# A nanobody against a DUF2071 protein from Natrialbaceae

A glycine stood out among the bulky residues of one helix in this site, leaving a shallow spot around which the starting nanobody's CDR2 gathered. CDR3 reached across to the neighboring strands and loops. The target was a DUF2071 domain-containing protein from Natrialbaceae, possibly a single domain of it.

Target sequence: MVWRDGAFLHWPVDPDRLRPHVPDRFDLETFEDRAWLSIVPFVLARAGVRDTPSAMRVTRPELNLRTYVRYRDVSGLYFFSIDIDGPWLAFLARRGLDVPCFDARQHVDGIDGQVAFSSERDDASGAPARFDAEYRPIAPPTRAQPDSLTHWLAERRRVLVPRGDRTLVAEIAHEPWSLAPAEVTIRENDLFDAADVPTPAGDPLAHYCERLEIAGSIPRFL

Starting nanobody: QVQLQESGGGLVAAGGSLRLSCAASGNIDTVMIYGWYRQAPGKERELVASIFYNGFTLYADSVKGRFTISRDNAKNTVYLAMASLKPEDTAVYYCAAAEIFWYGAAIDLLLEFDYWGQGTQVTVSS

The predicted pose of the binder on its target:
Amino acid sequence: MVWRDGAFLHWPVDPDRLRPHVPDRFDLETFEDRAWLSIVPFVLARAGVRDTPSAMRVTRPELNLRTYVRYRDVSGLYFFSIDIDGPWLAFLARRGLDVPCFDARQHVDGIDGQVAFSSERDDASGAPARFDAEYRPIAPPTRAQPDSLTHWLAERRRVLVPRGDRTLVAEIAHEPWSLAPAEVTIRENDLFDAADVPTPAGDPLAHYCERLEIAGSIPRFL
Amino acid sequence: QVQLQESGGGLVAAGGSLRLSCAASGNIDTVMIYGWYRQAPGKERELVASIFYNGFTLYADSVKGRFTISRDNAKNTVYLAMASLKPEDTAVYYCAAAEIFWYGAAIDLLLEFDYWGQGTQVTVSS
């Protein structure tokens, strides 16, 4: 799979305000005494898939709201919501797999070196949510330094999902992110309110990545 | 490696009942979805029923209310109980299993059933 045309939008938040919204089993991770909320709009493209009926969709936008947690000694991502353009896939993910996945009408355009990403949730099982932003790189991409905030936010290799009294982990394999500083204009963003999490103040720390190949994994229980 | 073996097919009169079984073996801990498919001669293979790891079930409209998918975790066996059978239900029935892949939190879960049984014939006579 190819992750492309995406942005990482990060806001610091008071960990005491975010803690009640994260499952008790997880430790909320912090960087220099701040917790972080991230919104990640991107496009997921299938590579090498041919001639299967279920693979009719080659390219799909995705919009994530996430925070950073630890379960026992395993660090990972916890998703508050995942919006995709696919009513059946969203329904099955939510009902059968307990993933907070919602159907949304999503449009992604690339014009004059700028990405325009819009998402309007159209799923009665979740609170309404709109996200409308434009973003572009403003400098060449670089690899984040190992002890930096950017590295701590971006170089995450696991997703953690609660499943009743058990926890599911999925590993994500990729080369290190090559991230460019980004300029972002957010015209609408209801994602924090829709997930009932604290709305952060101020402008996000923003990065852009044009393309990265990602290998998924088969999830397992911890 | 997941192996699936169907049983329970056969000839049955219209209005009758059958129960198909699918025994799963191998590295099955990673299987999140089991499904029953069927294929009539000259037709595309179609999903009949599926069961998710958490017990959620789905049915094709053509079989809803007549067929029931279930799972016995102790025996690693998935069942398809078929009632009120019609001649239109005549087909080869296949058990299938899917593992779930995560791609940067993206979910592409139901596009790839990777494991299939050999199939069992069900024939419903008039």
């Amino acid at each position: 799979m190819v992750w492309r045309d995406g942005a990482f939008l990060h806001w610091p938040v008071d960990p005491d305000r975010l803690r009640p919204h994260v499952p008790d089993r997880f430790d909320l991770e912090t960087f220099e005494d701040r917790a972080w909320l991230s919104i990640v709009p991107f496009v997921l493209a299938r590579a090498g898939v041919r001639d299967t009926p279920s693979a009719m969709r080659v390219t799909r936008p995705e919009l994530n709201l996430r925070t950073y947690v630890r379960y026992r000694d395993v660090s990972g991502l916890y998703f508050f919501s995942i919006d995709i353009d696919g009513p059946w896939l969203a329904f099955l993910a939510r009902r059968g797999l307990d993933v907070p996945c919602f159907d949304a009408r999503q449009h992604v355009d690339g014009i004059d070196g700028q990405v325009a990403f819009s998402s309007e949730r159209d799923d009665a099982s979740g609170a309404p949510a709109r996200f409308d932003a434009e973003y572009r790189p403003i400098a060449p991409p670089t690899r984040a330094q190992p002890d930096s905030l950017t590295h701590w936010l971006a170089e995450r290799r696991r997703v953690l999902v609660p499943r009743g009294d058990r926890t599911l982990v999925a590993e994500i394999a990729h080369e290190p992110w090559s991230l460019a500083p980004a300029e972002v204009t957010i015209r609408e963003n209801d994602l924090f309110d829709a997930a009932d999490v604290p709305t952060p103040a101020g402008d996000p720390l923003a990065h852009y990545c044009e393309r990265l190949e990602i290998a998924g994994s088969i999830p397992r229980f911890l | 490696q997941v192996q699936l073996q169907e049983s329970g097919g056969g000839l049955v009169a219209a209005g009758g009942s059958l129960r198909l079984s699918c025994a799963a073996s191998g590295n099955i801990d990673t299987v999140m979805i089991y499904g029953w498919y069927r294929q009539a001669p000259g037709k595309e293979r179609e999903l009949v029923a599926s069961i998710f790891y958490n017990g959620f079930t789905l049915y094709a409209d053509s079989v809803k209310g007549r067929f029931t998918i279930s799972r016995d975790n102790a025996k690693n066996t998935v069942y398809l109980a078929m009632a009120s059978l019609k001649p239109e239900d005549t087909a080869v029935y296949y058990c299938a299993a899917a593992e779930i892949f995560w791609y940067g939190a993206a979910i592409d879960l139901l596009l790839e059933f990777d494991y299939w049984g050999q199939g069992t014939q069900v024939t419903v006579s008039s």

Nothing here was measured: the structures were computed, and every effect on binding was judged from the modelled interface. Each round changed the baseline, the best design up to that point. Numbering is sequential along each chain and follows no antibody scheme.

## Round 1: E99L and I107E

In CDR3, E99 lay against target I218, while I107 touched target A93 and V99 and made a backbone hydrogen bond to R60. With E99L and I107E, predicted affinity fell, and the starting design remained the baseline.

The pose shifted. L99 still reached I218, but E107 now sat against target W88. A carboxylate probably suited the isoleucine's nonpolar surroundings poorly, though neither change was tested alone.

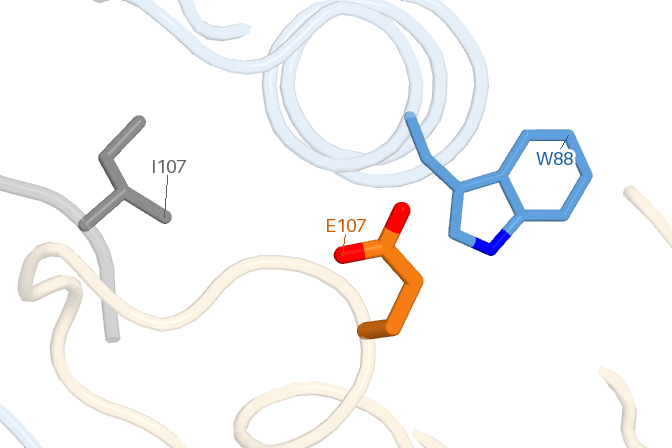
I107E near target W88, with the old binder laid onto the new pose, the old side chain gray, the new one orange and target residues blue. The close-ups each come from a single predicted structure, whose polar contacts are dashed; only those that persist from model to model count as bonds in the text.

## Round 2: F52K and E112I

F52 in CDR2 covered target L92, G96 and L97, whereas E112 in CDR3 had no lasting partner. F52K with E112I was predicted to impair binding severely, and both were dropped.

The nanobody could no longer be placed reliably. Putting a charge on that hydrophobic helix surface was the likelier cause.

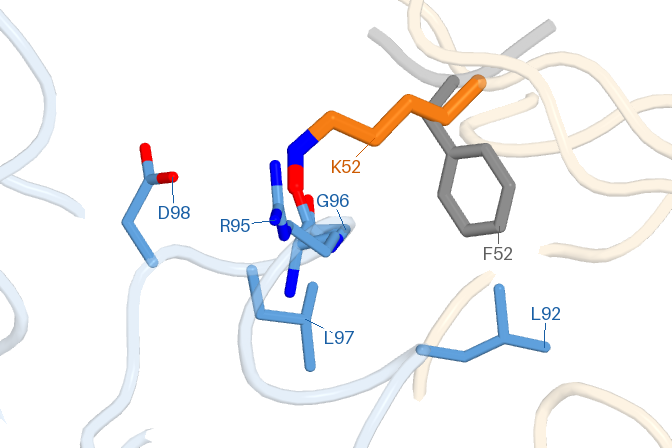
F52K with target L92, R95, G96, L97 and D98.

## Round 3: Y53D and N54L

In CDR2, Y53 touched target L97 and R163 and hydrogen-bonded to D98 and R163. N54 rested on target G96 and hydrogen-bonded to D98 and the backbone of R95 and G96. Predicted affinity fell with Y53D and N54L, so the baseline stood.

No dependable pose emerged. Leucine cannot make asparagine's side-chain hydrogen bonds, a plausible cost, but this round could not separate the two changes.

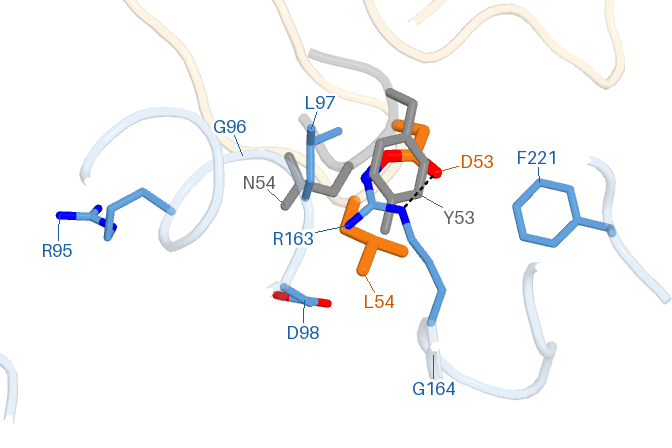
Y53D and N54L with target R95, G96, L97, D98 and R163.

## Round 4: F52G and Y53L

F52G and Y53L removed the CDR2 rings that lay over target L92, G96, L97 and R163. Predicted affinity fell sharply, and the pair was discarded.

The binding geometry was uncertain. Glycine presumably left the helix uncovered, and leucine offered no polar group to target D98 or R163.

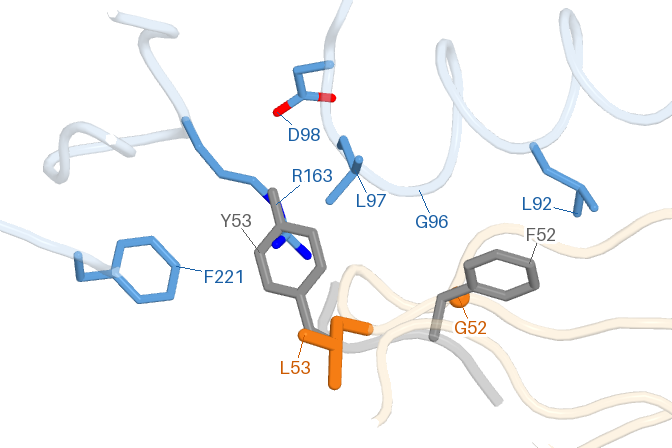
F52G and Y53L with target L92, G96, L97, D98 and R163.

## Round 5: Y53D and I107F

Y53D again replaced the tyrosine bonded to target D98 and R163, now alongside I107F, which enlarged the residue on target A93 and V99. The pair was predicted to improve binding and became the baseline.

D53 formed a salt bridge with target R163. F107 kept the isoleucine's contacts, reached target I82, L89 and C101, and added a backbone hydrogen bond to E62. Charge pairing and a better-filled hydrophobic pocket could each have helped. In hindsight, N54L was the stronger suspect in round 3.

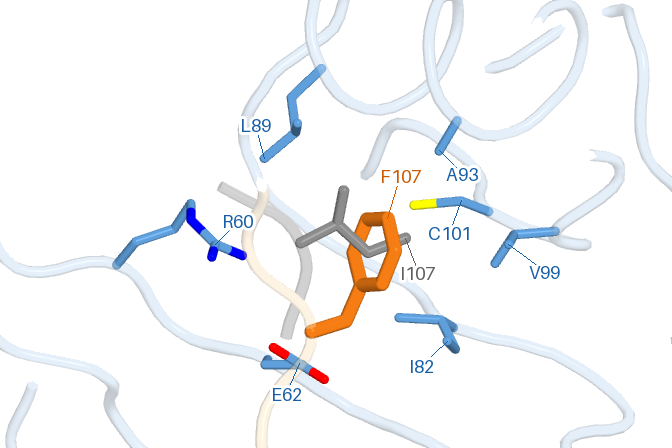
I107F with target R60, E62, I82, L89, A93, V99 and C101.

## Round 6: F52L and F56I

F52 now touched target L92 and G96, and F56, also in CDR2, lay along F91, R95 and G96. F52L and F56I brought a steep fall in predicted affinity and were not kept.

The complex had no trustworthy pose. Both replacements were hydrophobic, which suggested that the helix needed the breadth of a flat ring at one or both positions.

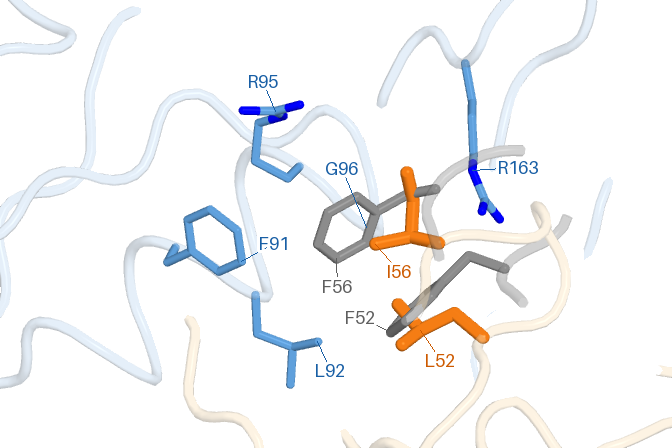
F52L and F56I with target F91, L92, R95 and G96.

## Round 7: D108G

D108 in CDR3 touched target M1 and L44 and formed a salt bridge with R60. D108G alone was predicted to impair binding greatly, leaving the baseline in place.

G108 only grazed L44, and the binder's F107 lost target L89. The missing charge pair probably mattered, and glycine may also have loosened the loop.

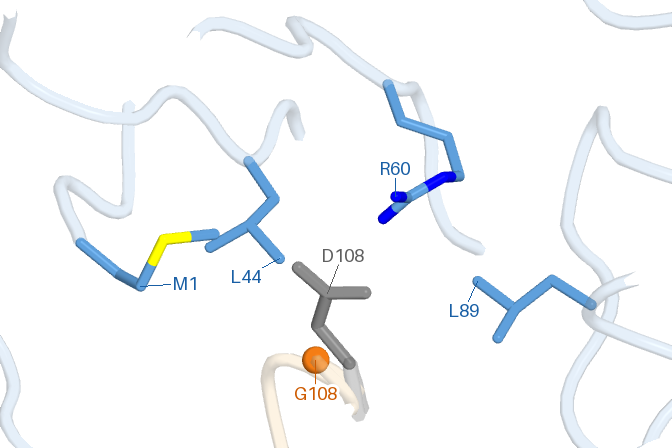
D108G with target M1, L44, R60 and L89.

## Round 8: T30F and F56Y

T30 in CDR1 touched target I218, and F56 lay against target F91, R95 and G96. Under T30F and F56Y, predicted affinity fell, and neither was carried forward.

F30 still met I218, while Y56 kept F91 and R95 but lost G96. These modest differences did not clearly explain the result.

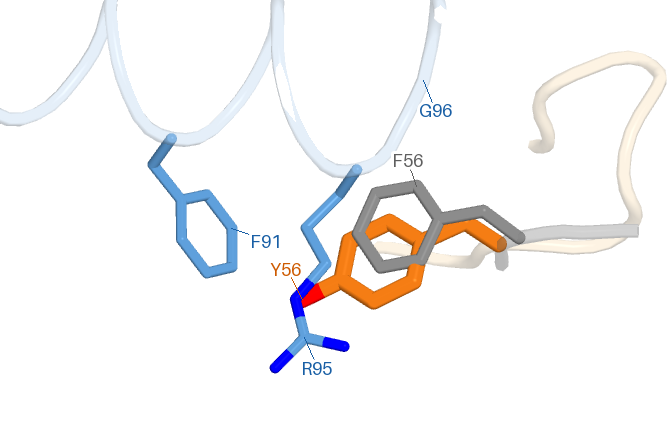
F56Y with target F91, R95 and G96.

## Round 9: F52W and F101Y

F52 sat on target L92 and G96, and F101 in CDR3 ran along the target's G216–I218 loop. Predicted affinity rose with F52W and F101Y, and both entered the baseline.

W52 extended to target L97. Y101 retained the loop contacts and added a hydrogen bond to the G216 backbone. The broader ring, the new hydroxyl or both could have accounted for the gain.

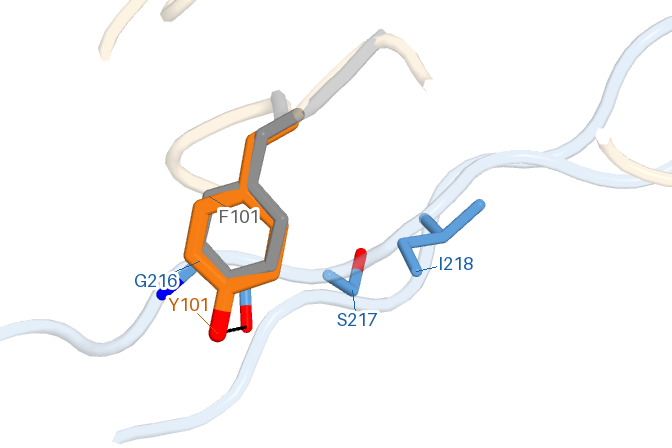
F101Y with target G216, S217 and I218.

## Round 10: W52Q

W52Q exchanged the indole covering target L92, G96 and L97 for an amide. This was predicted to impair binding severely, so tryptophan stayed.

No reliable pose was found. As a lone change, it gave the clearest sign that this position needed a large nonpolar face, probably an aromatic one.

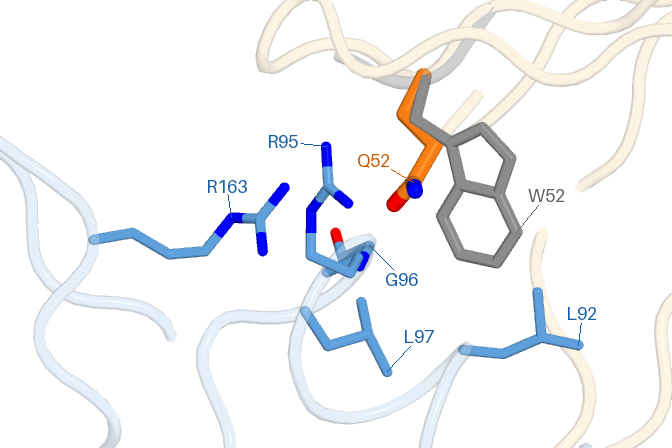
W52Q, laid onto the earlier design's pose, with target L92, R95, G96, L97 and R163.

## Round 11: L58T and D108Y

L58 in CDR2 leaned on target W88, while D108 touched target L44 and paired with R46 and R60. L58T with D108Y lowered predicted affinity, and the baseline held.

T58 had no persistent contact. Y108 touched target M1 and L44 but could not form the salt bridges. Either loss might have been responsible, and the second echoed round 7.

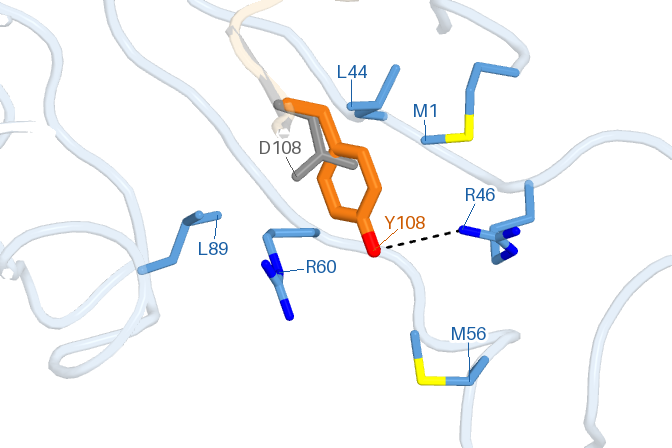
D108Y with target M1, L44, R46 and R60.

## Round 12: F107M

F107 occupied the pocket lined by target I82, L89, A93, V99 and C101. With F107M, predicted affinity rose, and this design became the baseline.

M107 kept the backbone hydrogen bonds to target R60 and E62, gave up L89 and C101, and reached I84. Nearby, the binder's W102 gained target L97 as W52 and I100 lost it, and A105 met target I214. A flexible hydrophobic chain may have fitted better than a rigid ring, letting CDR3 settle.

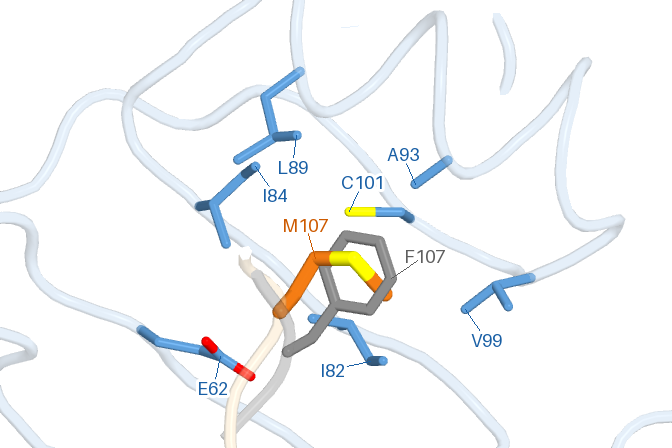
F107M with target I82, I84, L89, A93, V99 and C101.

## Round 13: F56W

F56W enlarged the ring resting on target F91 and R95. It was predicted to impair binding, and phenylalanine was retained.

W56 kept both partners and added target L92 and G96, so the contacts did not explain the loss. Touching more of the helix did not guarantee a better fit.

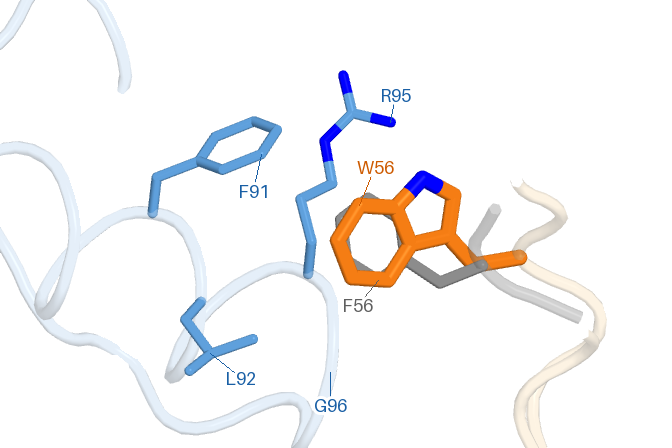
F56W with target F91, L92, R95 and G96.

## Round 14: W52D and M107Y

W52 covered target L92 and G96, and M107 nestled among target I82, I84, A93 and V99. W52D and M107Y sent predicted affinity far down, and both were rejected.

The pose was unresolved. Aspartate on the helix fitted the pattern of earlier losses at position 52, so the effect of tyrosine in the pocket remained unknown.

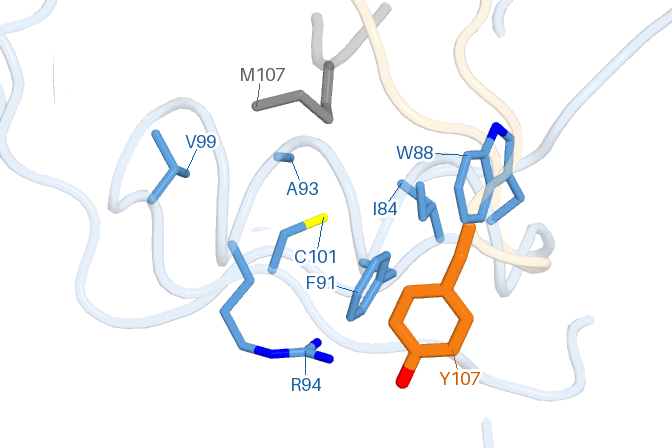
M107Y, laid onto the earlier design's pose, with target I84, A93, V99 and C101.

## The final design

The best design came from round 12 and differed from the start by F52W, Y53D, F101Y and I107M. Its predicted binding was far better than the starting nanobody's, and its interface was modelled with confidence.

Final nanobody: QVQLQESGGGLVAAGGSLRLSCAASGNIDTVMIYGWYRQAPGKERELVASIWDNGFTLYADSVKGRFTISRDNAKNTVYLAMASLKPEDTAVYYCAAAEIYWYGAAMDLLLEFDYWGQGTQVTVSS

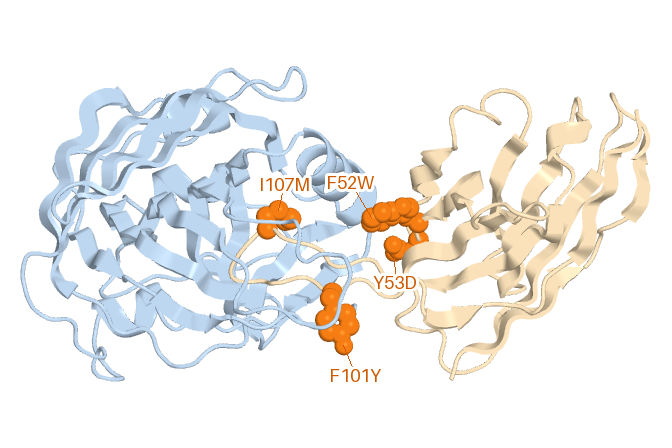
The final complex, with the target pale blue, the binder pale orange and the side chains that differ from the start as orange spheres.

## What this target wants

Along the target's helix, the predictions favored an aromatic at binder position 52, over L92 and G96, and phenylalanine at 56, against F91 and R95. Between them the best design was polar, with D53 pairing with target R163 and R166, and N54 hydrogen-bonding to target D98 and the R95 backbone.

In CDR3, they favored a hydrophobic residue at 107, methionine over phenylalanine, for the pocket around target I82, I84, A93 and V99. They also favored aspartate at 108, near target R46 and R60, although its salt bridges varied between models and were absent from the last. Tyrosine at 101 suited the target's G216 loop. The binder's W102 touched target V99, V161 and P219 and bonded backbone to backbone with S217, but was never varied.

The predictions argued against small, polar or charged residues at 52, glycine at 108 and tryptophan at 56. On the weaker evidence of paired changes, they also disfavored leucine at 52 or 54 and a carboxylate at 107.